Researcher: Which surface does the binder cover on this target, a carrier domain-containing protein from Magnetococcaceae?

The target sequence is MQQATIAAILAEAITELNRQLPAESRLQSQDSETILVGEGGVLDSLSLITLFVAVEEQLQEQLDLSLSLLDAMADEGNMAHFHTLGRLTQWLVEQA

The starting minibinder is SNSTGLSDGELEEALRISRELLPDIRVTIPRTLKEIPELVKKVKEQANDGKKYRETKEKLRRTADEFVGAMIRQGEMATLLEEHA

Here is the predicted structure of the unmutated complex.
């Protein structure tokens, strides 16, 4: 599994999310420290869920990976993996 | 404090969170996890019907808020238990 493919899936999902958001609600960066979930994050619940469902769909379509990010995020042992873009990228690479 | 290491106030807060967390685990999280994918699909299908789109998107927003709220309460309890395990 190539890290580059997973990084591209996440980047495209964030780009599409930002197109649907008003400018003041957009993620301003896409580096490894960009906060997705938790303290300091700017995404409301709807945006967060929309992003993760889009990522789930692309993982299934591009990598044949059947993974529910929402189930994983709800598991308290996994929640830290969703904190930043870098952590989520690394965790997804390990799942593939 | 007592033998558990919690103050009386902390114990009361832990008990309050625990009573709320059982419905979260048994009802809210499982329900919202099933509903959210269906609602996202409906929003996409209804993109050309403005009234239905808005109604379904508002339901998705409320359902997402329920899921995230339950997830946060679950995380708060896990942190409290880890501090006192």
């Amino acid at each position: 599994m190539q890290q580059a493919t997973i990084a591209a899936i996440l980047a495209e999902a964030i780009t599409e999310l930002n197109r649907q958001l008003p400018a003041e609600s957009r993620l301003q960066s896409q580096d490894s420290e960009t906060i997705l979930v938790g303290e300091g994050g700017v995404l409301d619940s709807l945006s967060l869920i929309t992003l993760f469902v889009a990522v789930e769909e692309q993982l299934q379509e591009q990598l044949d990976l059947s993974l529910s990010l929402l189930d994983a995020m709800a598991d308290e042992g996994n929640m830290a993996h969703f904190h930043t873009l870098g952590r989520l990228t690394q965790w997804l690479v390990e799942q593939a | 404090s007592n033998s558990t290491g919690l103050s009386d106030g902390e114990l009361e807060e832990a008990l309050r969170i625990s009573r709320e967390l059982l419905p979260d685990i048994r009802v809210t999280i499982p329900r919202t996890l099933k509903e959210i994918p269906e609602l996202v699909k409906k929003v996409k299908e209804q993109a050309n019907d403005g009234k239905k789109y808005r109604e379904t998107k508002e339901k998705l927003r409320r359902t997402a808020d329920e899921f995230v709220g339950a997830m946060i309460r679950q995380g708060e309890m896990a942190t409290l238990l880890e501090e006192h395990a």

Modeller: Two binder helices cover a largely helical patch of the target, with hydrophobic L46, I49, V53, L70, M73, A74 and M79 alongside polar S45, D71 and E76. All the structures and binding changes here are a computer model's predictions, not measurements.

Researcher: The binder's A78, on helix 2, rests against target E76. What does A78F do?

Modeller: Computed binding holds steady. The ring touches target G77 as well as E76, but this polar spot seems to offer it little.

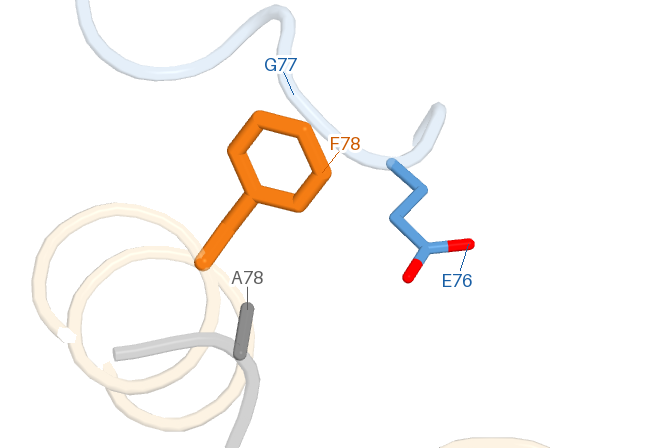
A78F beside target E76 and G77, with the old side chain gray, the new one orange and target residues blue. Here and below, any dashes link polar atoms that lie close in one sampled model; a bond that most other predictions lack is treated as absent in the text.

Researcher: R61, also on helix 2, lies against target L46. What about R61G?

Modeller: No real change is predicted. Glycine only grazes L46, so the arginine's contact appears dispensable.

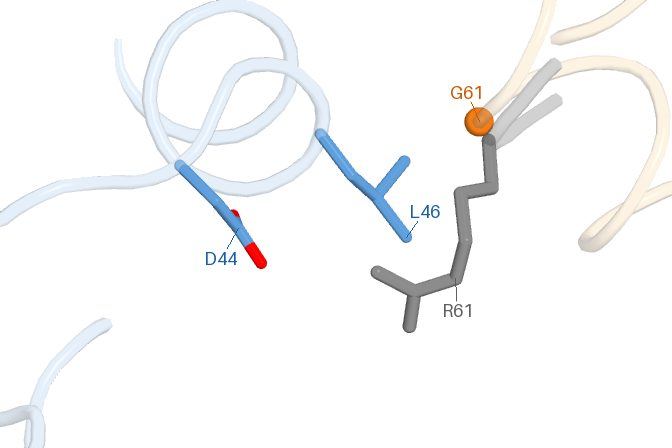
R61G with target D44 and L46.

Researcher: I36 on helix 1 meets target I49 and L70, and D65 on helix 2 hydrogen-bonds to target S45. How does I36V/D65H fare?

Modeller: It is predicted to diminish binding. V36 keeps both partners and binder V68 picks up I49, but H65 hardly reaches S45. The lost hydrogen bond is a plausible cause, though the smaller side chain at 36 could also matter.

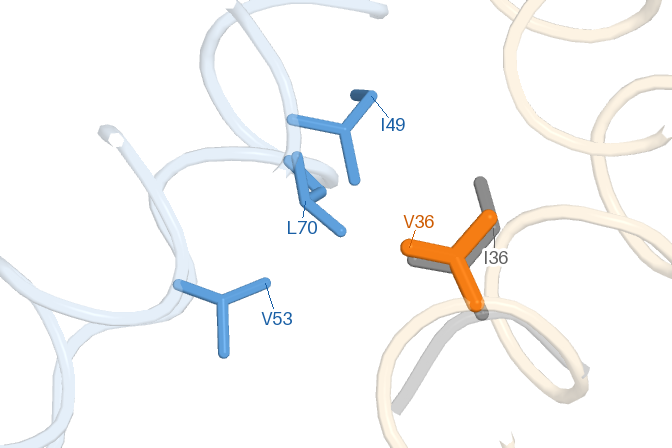
I36V with target I49, V53 and L70.

Researcher: Back at the alanine touching target E76, what happens with A78Y?

Modeller: The mutant is expected to bind much like the baseline. Tyrosine reaches E76 and G77 as phenylalanine does, and its hydroxyl brings no evident benefit.

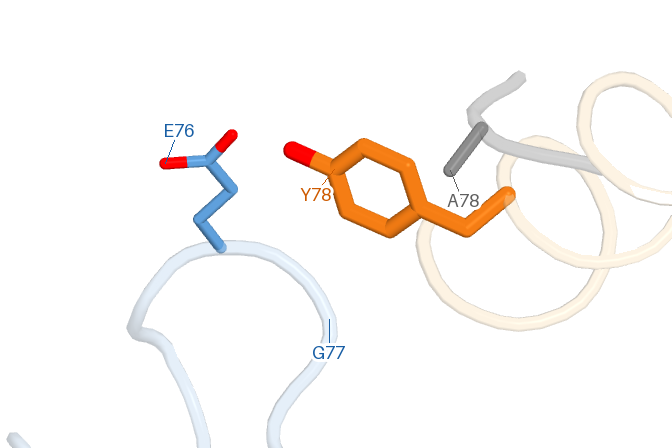
A78Y with target E76 and G77.

Researcher: And K57N/A78H? K57 on helix 2 contacts target L46, and A78 contacts E76.

Modeller: Computed binding is about level again. N57 mostly lets go of L46, while H78 lies against E76 and G77. Neither position seems demanding, so the starting design remains the baseline.

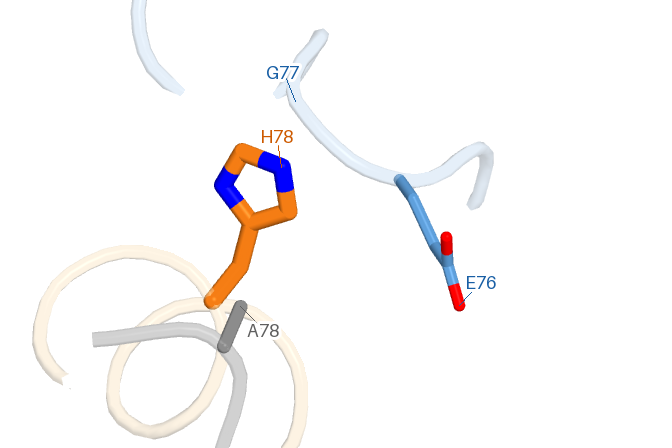
A78H with target E76 and G77.

Researcher: V40 on helix 1 sits against target V53. What does V40R do?

Modeller: It is predicted to boost binding and becomes the baseline. R40 still meets V53, presumably through the hydrocarbon part of its side chain, and binder Q74 comes against target E76. Binder K44 loses its salt bridge to target E57, and binder K57 slips from L46. These contacts don't clearly explain the improvement.

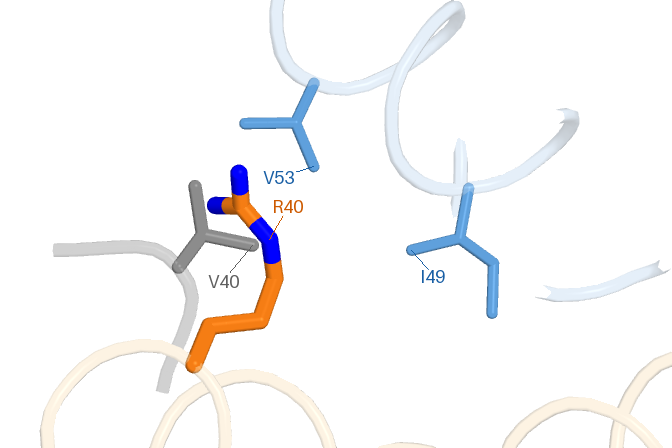
V40R with target I49 and V53.

Researcher: Now K57 only brushes target L46, while R61 still leans on it. What about K57Q/R61E?

Modeller: Predicted binding is essentially unchanged. Q57 brushes L46 and E61 leans on it, much as before. Even a charge reversal is tolerated, suggesting that positive charge matters little here.

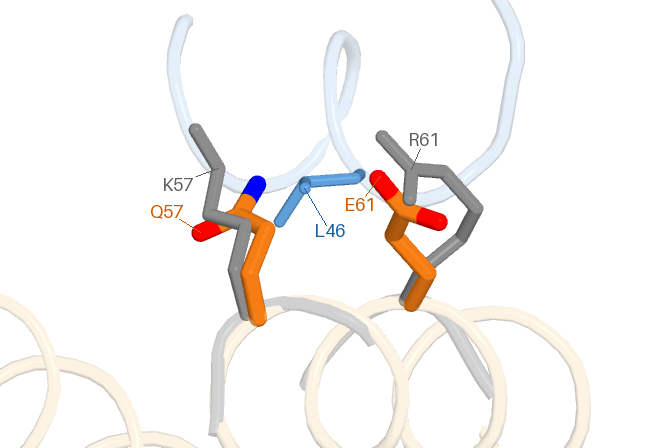
K57Q/R61E with target L46.

Researcher: The binder's M71, on helix 2, touches target M73, A74 and M79. How does M71T compare?

Modeller: Computed binding goes up, and T71 joins R40 in the baseline. Threonine keeps only M73, while binder V68 gains M73 and A78 settles against E76. Perhaps the shorter side chain lets neighboring parts of the helix sit closer.

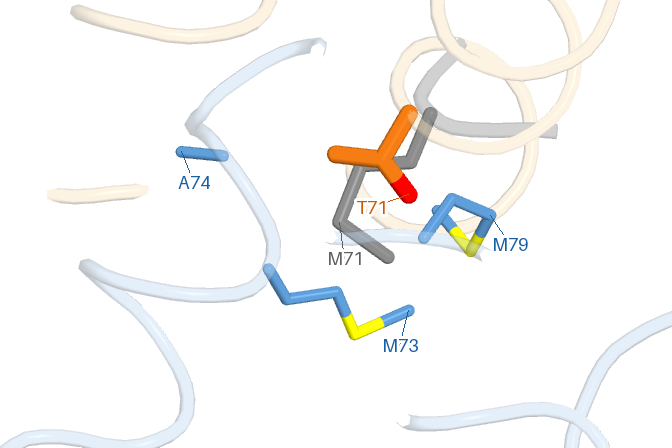
M71T with target M73, A74 and M79.

Researcher: G75 on helix 2 scarcely reaches target E76 and M79. What comes of G75Y?

Modeller: The prediction is neutral, and the edit is not kept. The ring lies against target M79 and A80, but that added contact alone appears insufficient.

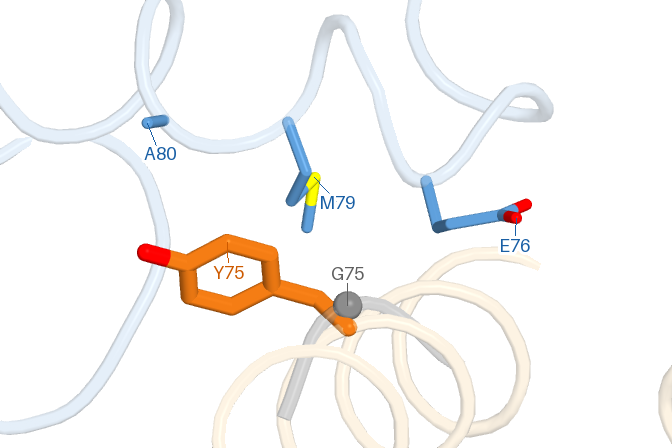
G75Y with target E76, M79 and A80.

Researcher: I17 on helix 1 has no consistent contact with the target. And I17V?

Modeller: Computed binding stays where it is. Valine is also clear of the target, so this conservative edit probably leaves the interface alone.

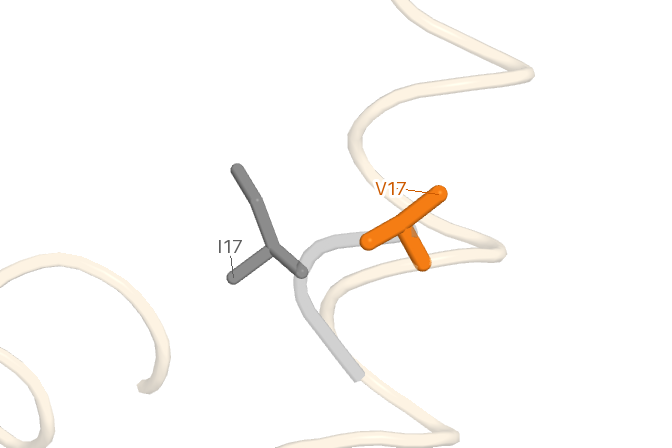
I17V, with the old binder laid onto the new pose and no target residue close enough to draw.

Researcher: What about R73L/G75Y on helix 2? R73 has no lasting target contact, and G75 just skims target E76 and M79.

Modeller: This is a predicted gain, and both edits enter the baseline. L73 stays off the target, while Y75 rests on E76 and M79. Binder R26 forms a salt bridge with E76, Q74 hydrogen-bonds to it, and I72 meets M79. Since G75Y alone is neutral, R73L appears to contribute, perhaps by adjusting how the helices sit. Whether it needs the tyrosine is unknown.

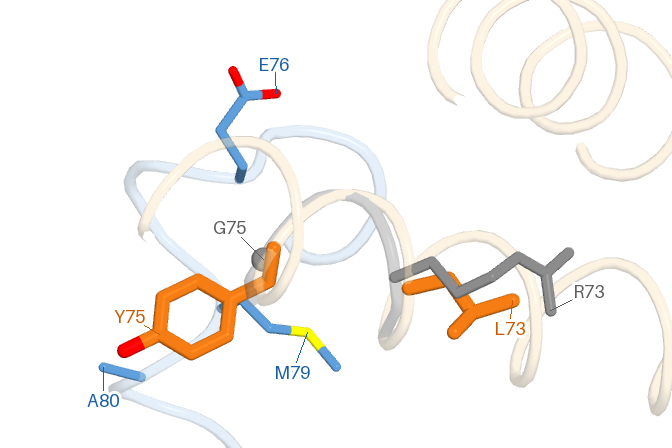
R73L/G75Y with target E76, M79 and A80.

Researcher: V68 on helix 2 contacts target S45 and M73. What does V68Y do?

Modeller: The mutant is expected to be a weaker binder. Tyrosine keeps both partners, adds target V37 and L48, and hydrogen-bonds to the backbone of G38. However, the binder loses the R26 salt bridge to E76, the K57 contact with L46 and the F67 contact with I49. The bulky ring may push the rest of the interface out of place.

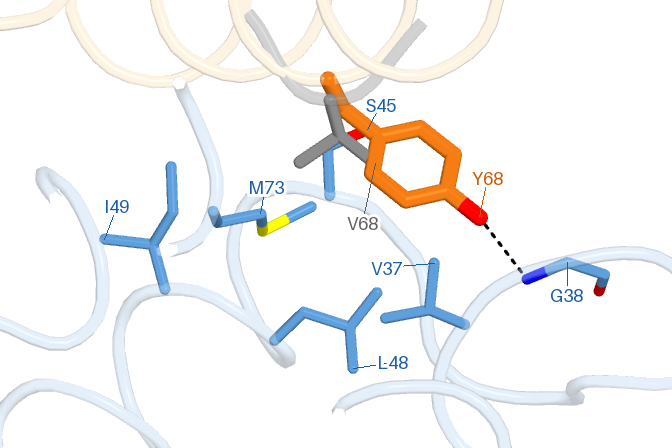
V68Y with target V37, G38, S45, L48, I49 and M73.

Researcher: And V68I, replacing that same valine against target S45 and M73?

Modeller: Predicted binding matches the baseline, so valine stays. Isoleucine adds target L48 and I49, while binder F67 loses A74. A slightly larger aliphatic side chain seems to fit without any net advantage.

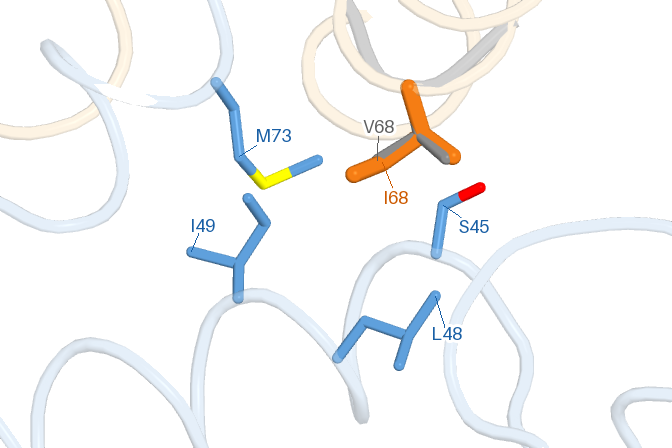
V68I with target S45, L48, I49 and M73.

Researcher: L33 on helix 1 touches target L70 and D71. Q74 on helix 2 lies against target E76 and hydrogen-bonds to both it and the backbone of A74. How does L33Y/Q74L fare?

Modeller: Computed binding goes down sharply. Y33 retains its partners and adds a hydrogen bond to target S68. L74 still touches E76 but cannot make either of glutamine's hydrogen bonds, and binder K57 leaves L46. Losing those bonds is a likely cost, although crowding by Y33 cannot be excluded.

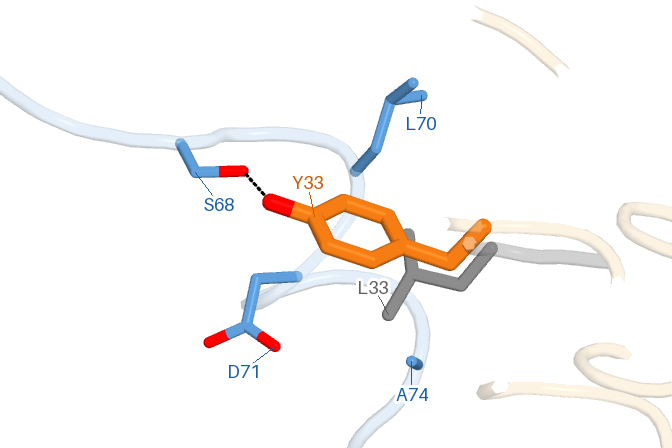
L33Y with target S68, L70, D71 and A74.

Researcher: F67 on helix 2 nestles among target I49, L70 and A74. What about F67Y?

Modeller: Little difference in binding is predicted. The ring keeps I49 and L70, trades A74 for M73, and hydrogen-bonds to the L70 backbone. Binder V68 swaps M73 for L48, and I72 loses M79. The gains and losses may simply cancel, and phenylalanine stays.

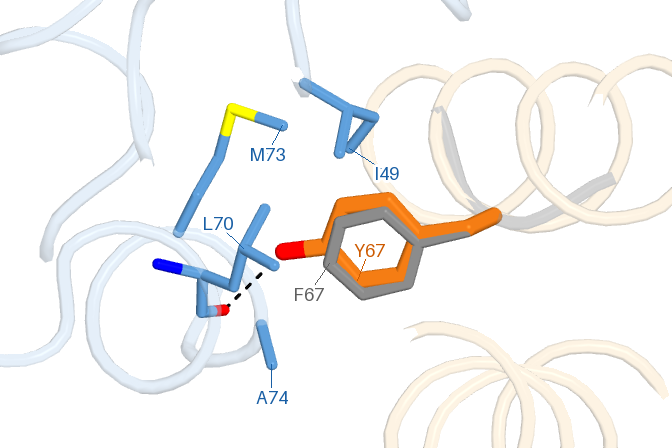
F67Y with target I49, L70, M73 and A74.

Researcher: What does F67D do to that same contact with target I49, L70 and A74?

Modeller: It gives a large predicted loss. The model finds no reliable binding arrangement, so new contacts cannot be described. Replacing a ring with a short, charged side chain probably removes hydrophobic packing and puts a carboxylate where nothing compensates for it.

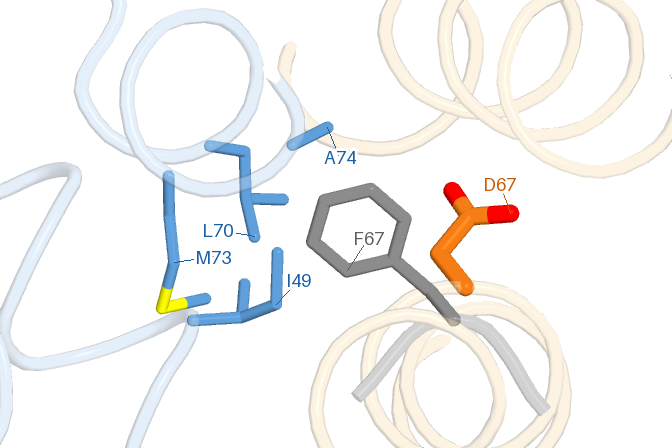
F67D with target I49, L70, M73 and A74.

Researcher: On helix 1, I29 touches target A74 and R40 touches V53. What happens with I29M/R40Y?

Modeller: The pair is predicted to diminish binding. M29 keeps A74, and Y40 contacts target T50 as well as V53. Binder I36 regains L70, A64 regains I49, and K44 again pairs with target E57, but the R26 salt bridge to E76 disappears. That loss may outweigh the additions, though neither edit can be singled out.

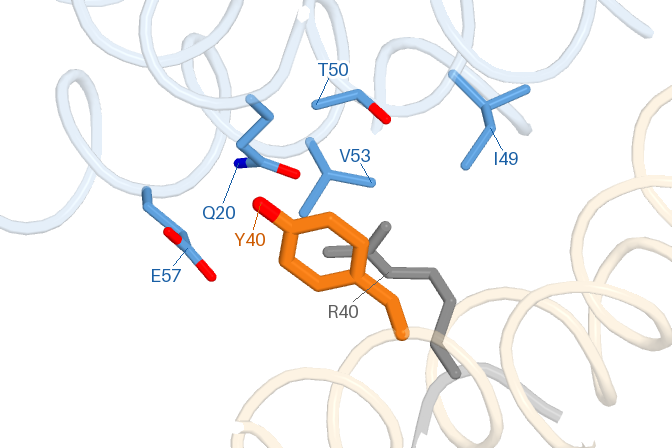
R40Y with target Q20, I49, T50, V53 and E57.

Researcher: Returning to V68, against target S45 and M73, what about V68Q?

Modeller: This mutant is expected to be a much weaker binder. Glutamine hydrogen-bonds to S45 but gives up M73. Binder Y75 shifts from E76 to A80, and the R26 salt bridge is lost. Taken with tyrosine and isoleucine, this suggests the site prefers a compact, nonpolar side chain.

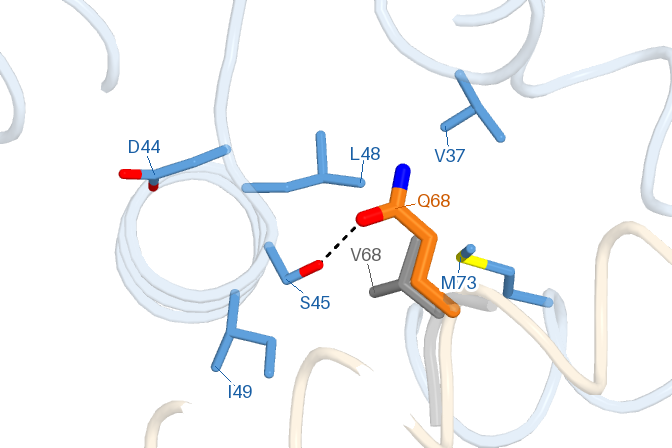
V68Q with target V37, D44, S45, L48, I49 and M73.

Researcher: Which design comes out best overall?

Modeller: The one carrying V40R/M71T/R73L/G75Y. It is predicted to bind far more strongly than the start, and its interface is modelled with confidence.

Its sequence is SNSTGLSDGELEEALRISRELLPDIRVTIPRTLKEIPELRKKVKEQANDGKKYRETKEKLRRTADEFVGATILQYEMATLLEEHA

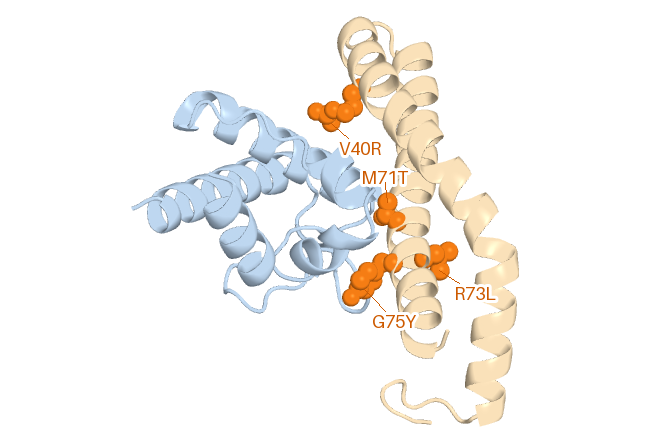
The final complex, with the target pale blue, the binder pale orange and side chains that differ from the start as orange spheres.

Researcher: So what does this target want from a binder?

Modeller: The predictions favor a hydrophobic center with specific polar contacts around it. The center takes an aromatic ring at binder position 67, against target I49 and L70, and valine or isoleucine at 68, against S45 and M73. Binder I29, L33 and I36 supply further aliphatic packing. Threonine is favored over methionine at 71, and arginine over valine at 40.

On one side, binder D65 hydrogen-bonds to target S45. On the other, binder R26 and Q74 engage target E76, with I72 and Y75 covering M79, an arrangement that appears when L73 accompanies Y75. Binder positions 57, 61 and 78 tolerate the substitutions tried.

The predictions argue against aspartate at 67 and against a bulky or polar residue at 68. Less certainly, because those edits come in pairs, they discourage giving up the hydrogen bonds at 65 and 74. Extra contacts at one position are a poor guide when they come at the expense of others, especially those around target E76.